Nanobody swaps against a glycosyltransferase 2-like protein

The target was Glycosyltransferase 2-like domain-containing protein.

Target sequence: MFLMDVSVIVCARNEQKYIGNCLKNLSNQTVRPEIIVVDGHSTDKTVKIARKYADKIVEDNKKGIADARNIGWKVAKGDIVAYCDADCMPHKDWVKNILRHMNGNVCVFGPLIPYEGKTKTKIGLKVWGHLFLKASSIFGYPCICTANVAFKKSVLKKHPFRYQILEDFDVGNRIRKVGKVRFYNDLYMPISTRRFKEGFHRLAFKYYLLNYLRLKTGKEMKPYF

Starting nanobody sequence: QVQLQESGGGLVQAGGSLRLSCAASERIDSIDFVGWFRQGPGKEREFAAAILIILDQTYYADSVKGRFTISRDNDKNTVYLQMNSLKPDDTAVYYCAALRGKWYKDSPEPEEYDYWGQGTQVTVSS

Here is the predicted structure of the unmutated complex.
Amino acid sequence: MFLMDVSVIVCARNEQKYIGNCLKNLSNQTVRPEIIVVDGHSTDKTVKIARKYADKIVEDNKKGIADARNIGWKVAKGDIVAYCDADCMPHKDWVKNILRHMNGNVCVFGPLIPYEGKTKTKIGLKVWGHLFLKASSIFGYPCICTANVAFKKSVLKKHPFRYQILEDFDVGNRIRKVGKVRFYNDLYMPISTRRFKEGFHRLAFKYYLLNYLRLKTGKEMKPYF
Amino acid sequence: QVQLQESGGGLVQAGGSLRLSCAASERIDSIDFVGWFRQGPGKEREFAAAILIILDQTYYADSVKGRFTISRDNDKNTVYLQMNSLKPDDTAVYYCAALRGKWYKDSPEPEEYDYWGQGTQVTVSS
Repeated sequence: MFLMDVSVIVCARNEQKYIGNCLKNLSNQTVRPEIIVVDGHSTDKTVKIARKYADKIVEDNKKGIADARNIGWKVAKGDIVAYCDADCMPHKDWVKNILRHMNGNVCVFGPLIPYEGKTKTKIGLKVWGHLFLKASSIFGYPCICTANVAFKKSVLKKHPFRYQILEDFDVGNRIRKVGKVRFYNDLYMPISTRRFKEGFHRLAFKYYLLNYLRLKTGKEMKPYF
Repeated sequence: QVQLQESGGGLVQAGGSLRLSCAASERIDSIDFVGWFRQGPGKEREFAAAILIILDQTYYADSVKGRFTISRDNDKNTVYLQMNSLKPDDTAVYYCAALRGKWYKDSPEPEEYDYWGQGTQVTVSS
């Protein structure tokens, strides 16, 4: 009989400024996960820093983010695979809370909260990273984000990531049909606001809305880009 | 504990071929890397070839590229090294090694492998 183990996958390219704090927080989890870095052919100190904390470092194939995320779960030993970005700072119980909530679910996610950044961007992140994500789950079309999500690996084997954009939303929409995808407040993830500048949240909302309308009219999800 | 047993070594004329086998005591898909290393007379052990099992990704030393091919058979728990166009400089004891656990990017260095076979002698005569 095996206990369910968690593998955490961090896809990174040229993240030397952030990845150290992310991986240190993962190494200090109250339930220690397997730590996997999928390197996007970094040319800075990202890999050197990752060697201090990671259990595995693997290069991607330069075939886009879906391929990189699939490499991550393929090399993972855990039955649960979780994703966070290199500029996240997981709180000490993040993995413990994943384990607590995964029973009865195939995917769990939670809010994104800012730990740094400009005031306007922090407000945008708070609105999109909490209010919008929670609402999407309540309305039955969860908008997961690979900055803060965990899956049963068996579900990803059957429904791997695809597309070069909106790959996380696409997987979430497909797997909600075969299992429960749930939002939990205590799965919050502190994250840098640097990637939310200049309308990233507006683009995410636009594509979510367009696909919501397609799904409601019986059409399949479409990757807009 | 992974135990490794090499076979297939022997004497061969220059230009000839040999296939080495490395049988593992456990399922090959539970091992991350399997590598072949060689040690010639009076030389240090050097890398020849390796395979990252789960991704089926292979690595070769420059000195053997195009001549050696590493492969695996999961049903037999065996990794093979097909050696073609052999040269006298290929004369060495060939060792199979396995790594399970932590690994980083490229083919691991010899010091990173946890399990080693006993070696098999390959002699290439001119």

All structures described here, and all effects on binding, were computational estimates rather than measurements.

1. Swapped into the starting design, L55F+Y104F impaired predicted binding, and neither swap was kept. Binder L55, in CDR2, had rested against K74 and V75 on a target helix. Binder Y104, in CDR3, had lain against target R51 and I57 and hydrogen-bonded to the backbone of target A54. Phenylalanine added bulk at 55 and removed the hydroxyl at 104. Either could have hurt, but the variant had no reliable modelled placement from which to judge.

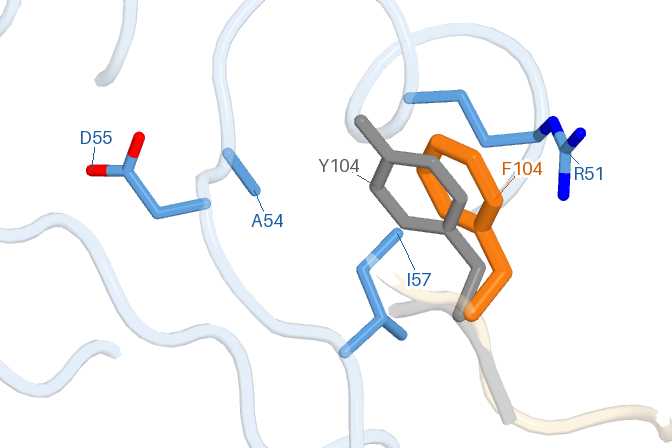
Binder swap Y104F beside target R51, A54, D55 and I57, with the old side chain gray, the new one orange and target residues blue. Dashes in these pictures mark polar contacts in a single prediction; the text goes by what most predictions agree on, which may be fewer bonds.

2. Once I54L+W103Y was introduced, the predicted interaction strengthened, and this variant became the best design so far. In CDR3, binder Y103 kept the backbone-to-backbone hydrogen bonds with target D55 and I57 and stayed against target K56 and V58, but gave up the tryptophan's packing with target I57 and V75. In CDR2, binder L54 settled on target V75, which I54 had only grazed. Elsewhere, binder L55 reached target I71, and binder K102 gained a salt bridge with target D55. The smaller ring may have let both loops seat better, although this round did not separate the swaps.

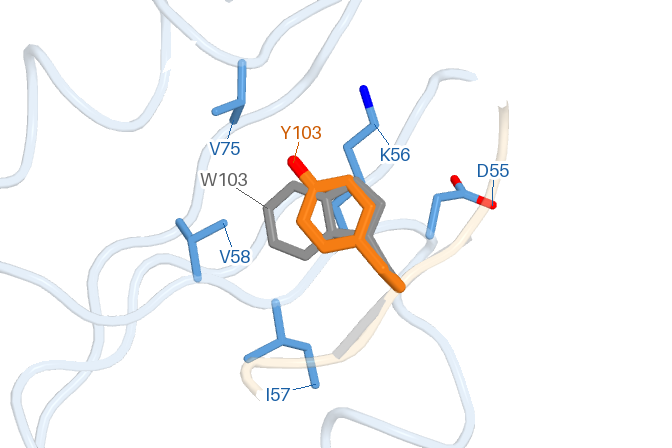
Binder swap W103Y beside target D55, K56, I57, V58 and V75.

3. Computationally, the binder carrying L52R+L55I bound far less favorably than the best design so far, and it was dropped. In CDR2, binder L52 had made no lasting contact with the target, while L55 had nestled among target V58, I71, K74 and V75. The variant could not be placed with confidence. Isoleucine, which branches closer to the backbone, may have fitted this largely nonpolar patch poorly, or a charged arginine at 52 may have disturbed the loop itself.

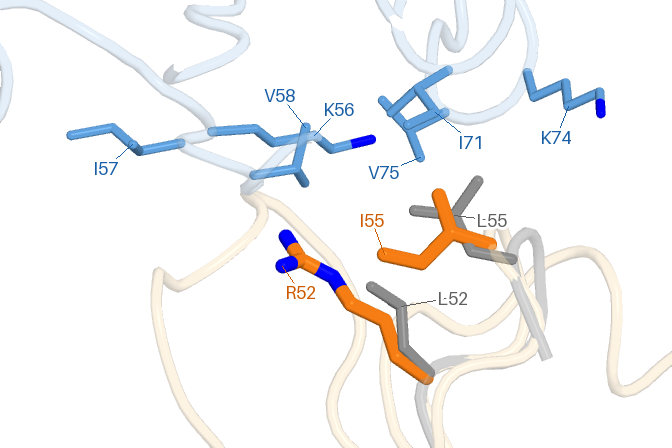
Binder swaps L52R+L55I laid onto the earlier design's pose, near target V58, I71, K74 and V75.

4. For variant K105P, predicted target affinity was far lower than for the best design so far, so the lysine stayed. Binder K105, in CDR3, had formed salt bridges with target D39 and E59, leaned on target V47, I57 and E59, and shared a backbone hydrogen bond with target I57. No dependable bound arrangement emerged with proline. It has neither a positive charge nor a backbone NH, and it restricts loop shape, so it probably disrupted side-chain and backbone interactions together.

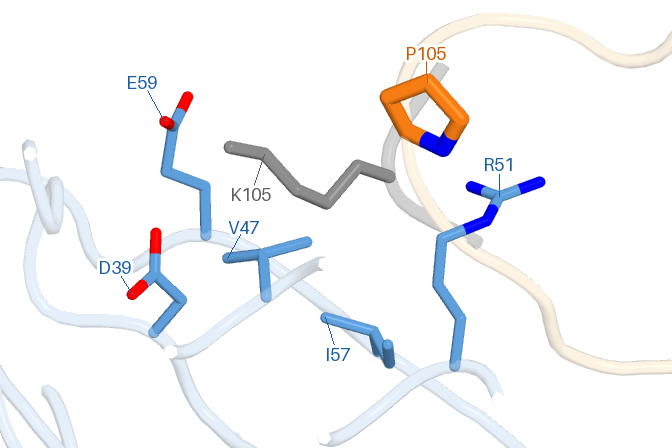
Binder swap K105P laid onto the earlier design's pose, near target D39, V47, R51, I57 and E59.

5. L54F+Y103L amounted to a large downgrade in predicted binding and was discarded. Binder L54 had touched target V75, and binder Y103 had covered target K56 and V58 while pairing with the target backbone. The variant's position on the target was uncertain. Phenylalanine may have crowded the helix, and leucine may have been a poor substitute for a flat ring over the strand, but neither could be blamed alone.

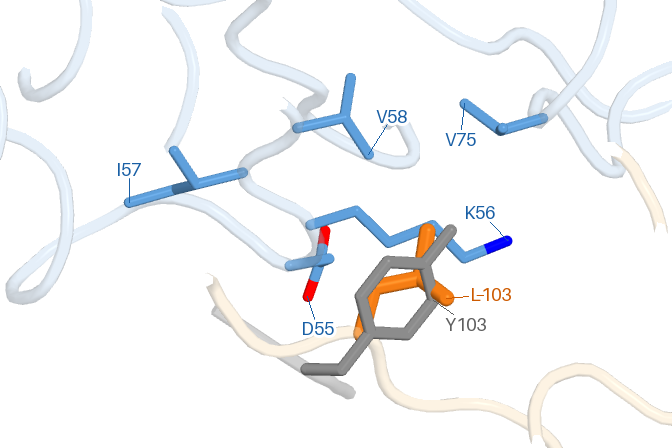
Binder swap Y103L laid onto the earlier design's pose, near target D55, K56, I57, V58 and V75.

6. In this binder, Y103S sharply reduced predicted binding, and the tyrosine was retained. Serine could in principle make the same backbone hydrogen bonds with target D55 and I57, yet no convincing complex was modelled. This single swap suggested that the backbone and a hydroxyl were not enough. The ring lying over target K56 and V58 probably helped hold the backbone pairing in place.

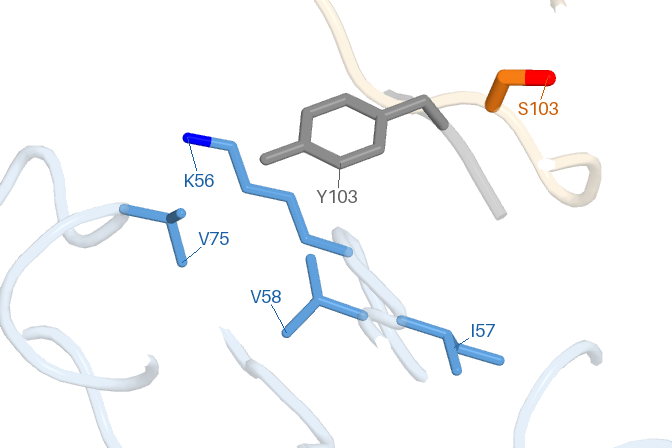
Binder swap Y103S laid onto the earlier design's pose, near target K56, I57, V58 and V75.

7. Swapped into the best design so far, D32R+Q57Y severely impaired predicted binding and was not carried forward. Binder D32, in CDR1, had formed salt bridges with target K56 and K77, whereas binder Q57, in CDR2, had only brushed target E59 and N61. The new contacts could not be read reliably. Arginine would have put a positive charge beside those lysines, making repulsion a plausible cause, though the tyrosine could also have contributed.

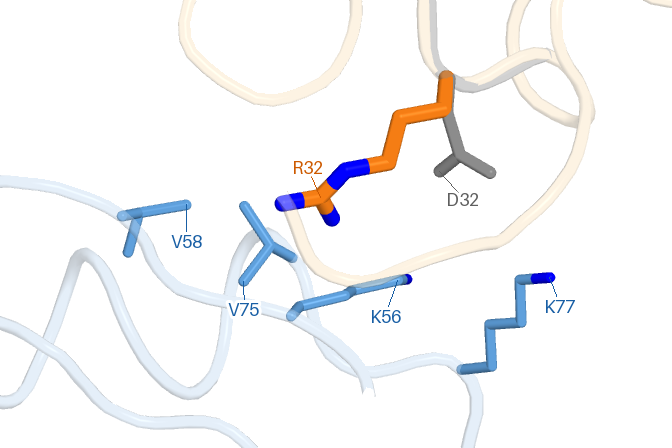
Binder swap D32R laid onto the earlier design's pose, near target K56, V58, V75 and K77.

8. Once D32W was introduced, the predicted interaction weakened greatly, so the aspartate stayed. Tryptophan could not replace the salt bridges with target K56 and K77, and the variant found no well-defined position on the target. The loss here did not require a charge reversal. Removing the acid, adding a bulky ring, or both appeared to be enough.

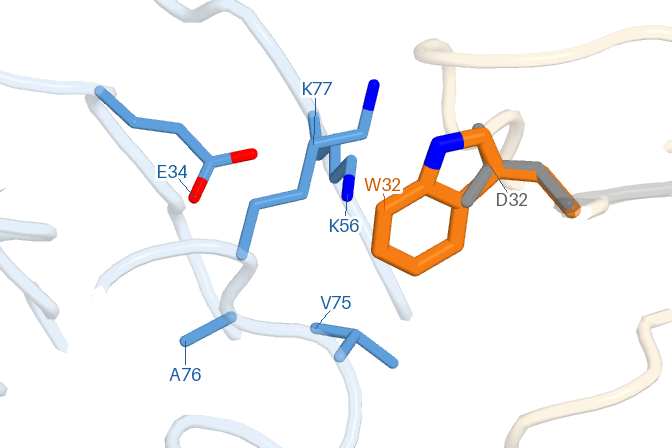
Binder swap D32W laid onto the earlier design's pose, near target E34, K56, V75, A76 and K77.

9. Computationally, the binder carrying L52I+K102S bound much less favorably than the best design so far and was set aside. Binder K102 had lain against target D55 and formed a salt bridge with it, which a short, neutral serine could not do. That was the more obvious explanation, since binder L52 had no persistent target contact. However, the variant's placement was unreliable, and an indirect effect of I52 on CDR2 remained possible.

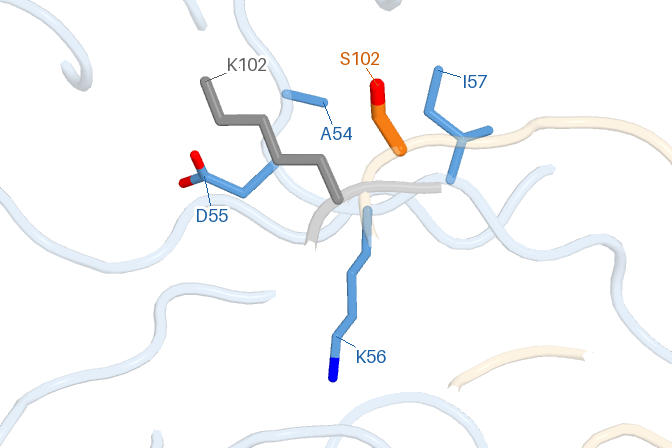
Binder swap K102S beside target A54, D55, K56 and I57.

10. For variant D32W+K102R, computed target affinity was far lower than for the best design so far, and neither swap was kept. No trustworthy complex emerged. Arginine preserved the positive charge that binder K102 had offered target D55, but tryptophan again removed the acid facing target K56 and K77. Because D32W alone had caused a large predicted loss, this round said little about arginine at 102.

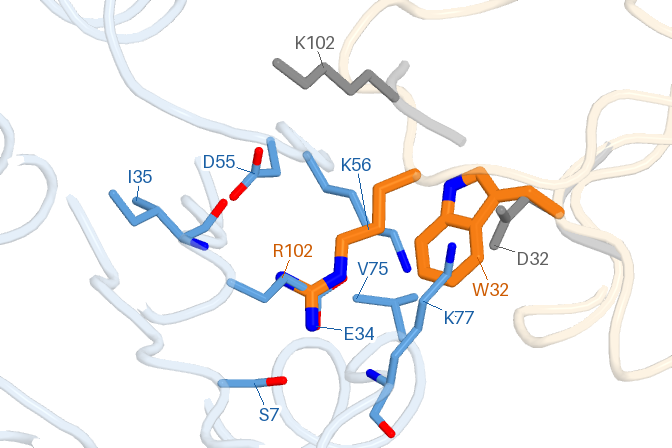
Binder swaps D32W+K102R laid onto the earlier design's pose, near target E34, D55, K56, V75 and K77.

11. D32L+G101E was a major downgrade in modelled binding and was dropped. Leucine removed the charge behind binder D32's salt bridges. Binder G101, in CDR3, had skimmed the same target residues, K56 and K77, but placing an acid there did not make up the loss, and the bound position became uncertain. The negative charge may have needed to sit at 32, or the loop may have depended on glycine's flexibility.

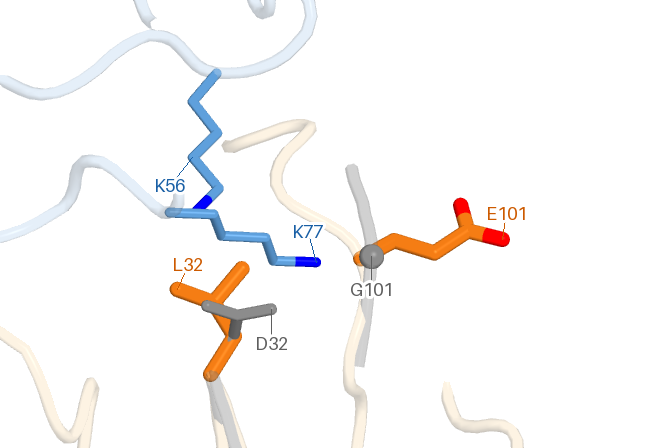
Binder swaps D32L+G101E laid onto the earlier design's pose, near target K56 and K77.

12. In this binder, R100D+K102N greatly reduced predicted binding, leaving the best design so far unchanged. In CDR3, binder R100 had made only marginal contact with target K77, while K102 had paired with target D55. An aspartate might have suited the nearby target lysine, but asparagine could not keep the salt bridge. Losing that bridge was a plausible cause, though the paired swaps and the lack of a reliable complex left it unproven.

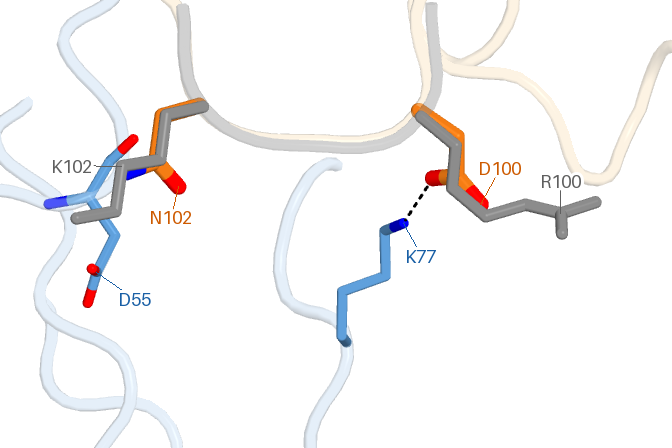
Binder swaps R100D+K102N beside target D55 and K77.

13. Swapped into the best design so far, L54I+Q57R boosted predicted binding, and both swaps were carried forward. Binder position 54, back to its starting isoleucine, stayed in contact with target V75. Where binder Q57 had hardly reached the target, R57 hydrogen-bonded to the backbone of target E59 and to target N61. Arginine's length and hydrogen-bond donors seemed well suited to this polar, acidic stretch, although the swap was not tested alone.

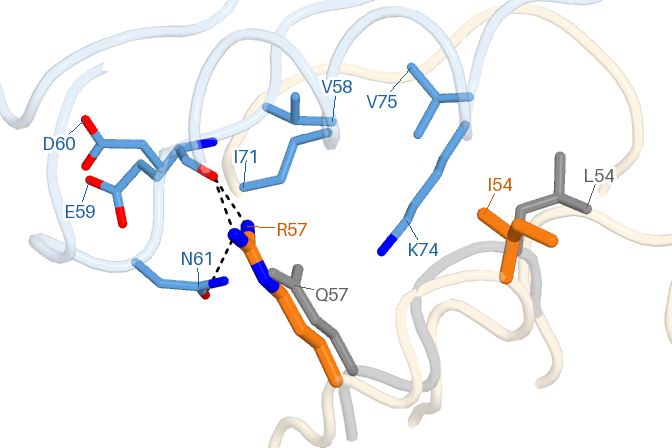
Binder swaps L54I+Q57R beside target E59, D60, N61, I71, K74 and V75.

14. Once R100D+Y103I was introduced, the modelled interaction weakened drastically, and the variant was discarded. Binder R100 had only grazed target K77, whereas Y103 had paired with the backbone of target D55 and I57 and covered target K56 and V58. The variant could not be positioned reliably. The result fitted a need for an aromatic ring at 103, but R100D had also been part of the loss in round 12 and could have shared the blame.

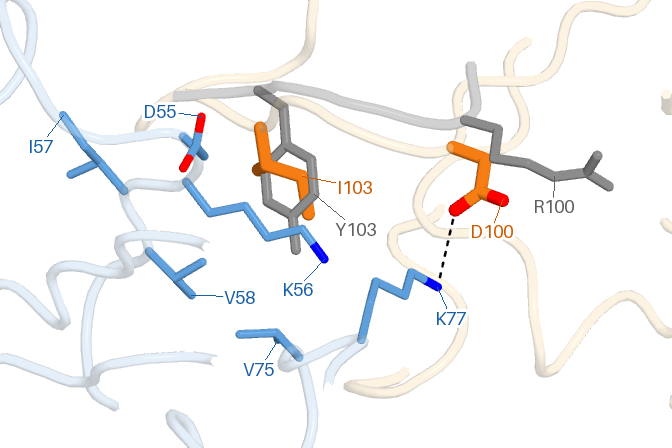
Binder swaps R100D+Y103I beside target D55, K56, I57, V58, V75 and K77.

15. Computationally, the binder carrying I54A bound more favorably than the best design so far and replaced it. Binder A54 touched target V75 just as the isoleucine had, so the contacts did not explain the gain. A methyl group may have been all this spot needed, with less bulk letting CDR2 sit more comfortably against the helix.

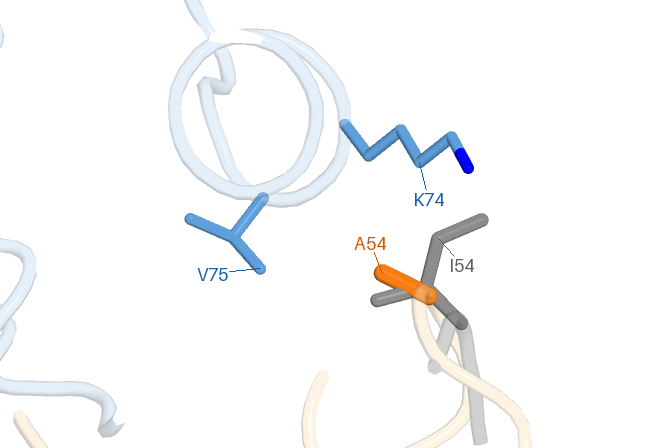
Binder swap I54A beside target K74 and V75.

16. For variant R57Q+Y103W, predicted target affinity was lower than for the best design so far, so these returns to starting residues were not kept. Binder Q57 lost the arginine's hydrogen bonds with target E59 and N61 and made no lasting contact. Binder W103 kept the backbone pairing and touched target I57, V58 and V75 as well as K56, the only residue Y103 was by then packed against. The broader packing apparently did not offset the lost hydrogen bonds, or the larger ring carried a cost of its own.

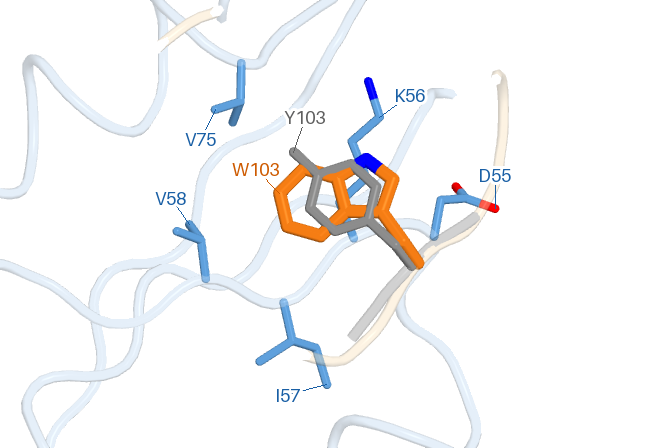
Binder swap Y103W beside target D55, K56, I57, V58 and V75.

The best design overall came from round 15 and differed from the start by I54A+Q57R+W103Y. Its predicted binding was far better than that of the starting nanobody, and its interface was modelled with confidence.

Final nanobody sequence: QVQLQESGGGLVQAGGSLRLSCAASERIDSIDFVGWFRQGPGKEREFAAAILIALDRTYYADSVKGRFTISRDNDKNTVYLQMNSLKPDDTAVYYCAALRGKYYKDSPEPEEYDYWGQGTQVTVSS

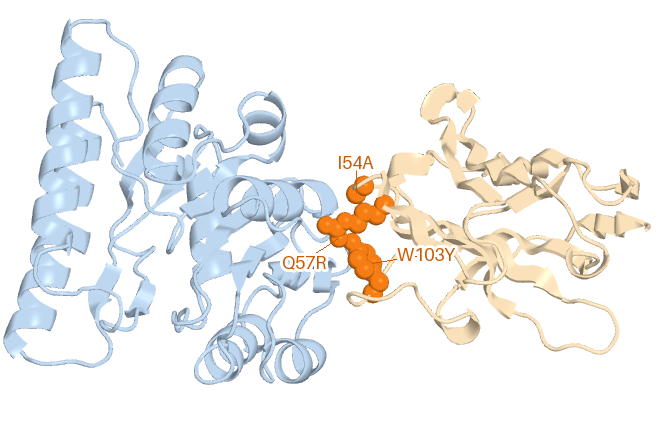
The whole final complex, with the target pale blue, the binder pale orange and the side chains that differ from the start as orange spheres.

The predictions favored a binder whose CDR3 paired backbone to backbone with target D55 and I57, through binder positions 103 and 105. An aromatic side chain suited 103, with tyrosine over target K56 in the best design, and binder Y104 lay alongside on target R51 and I57. Complementary charges surrounded this core: binder D32 with target K56 and K77, binder K102 with target D55, and binder K105 with target E59. In CDR2, the favored combination was a small alanine at 54 against target V75, leucine at 55 against target I71, K74 and V75, and arginine at 57 reaching target E59 and N61.

The clearest things to avoid, each predicted from a single swap, were proline at binder position 105, serine at 103 and tryptophan at 32. Paired swaps argued less directly against other non-acidic residues at 32, aliphatic residues at 103, neutral residues at 102, an acid at 100 or 101, phenylalanine at 54 or 104, and replacing binder L52 or L55.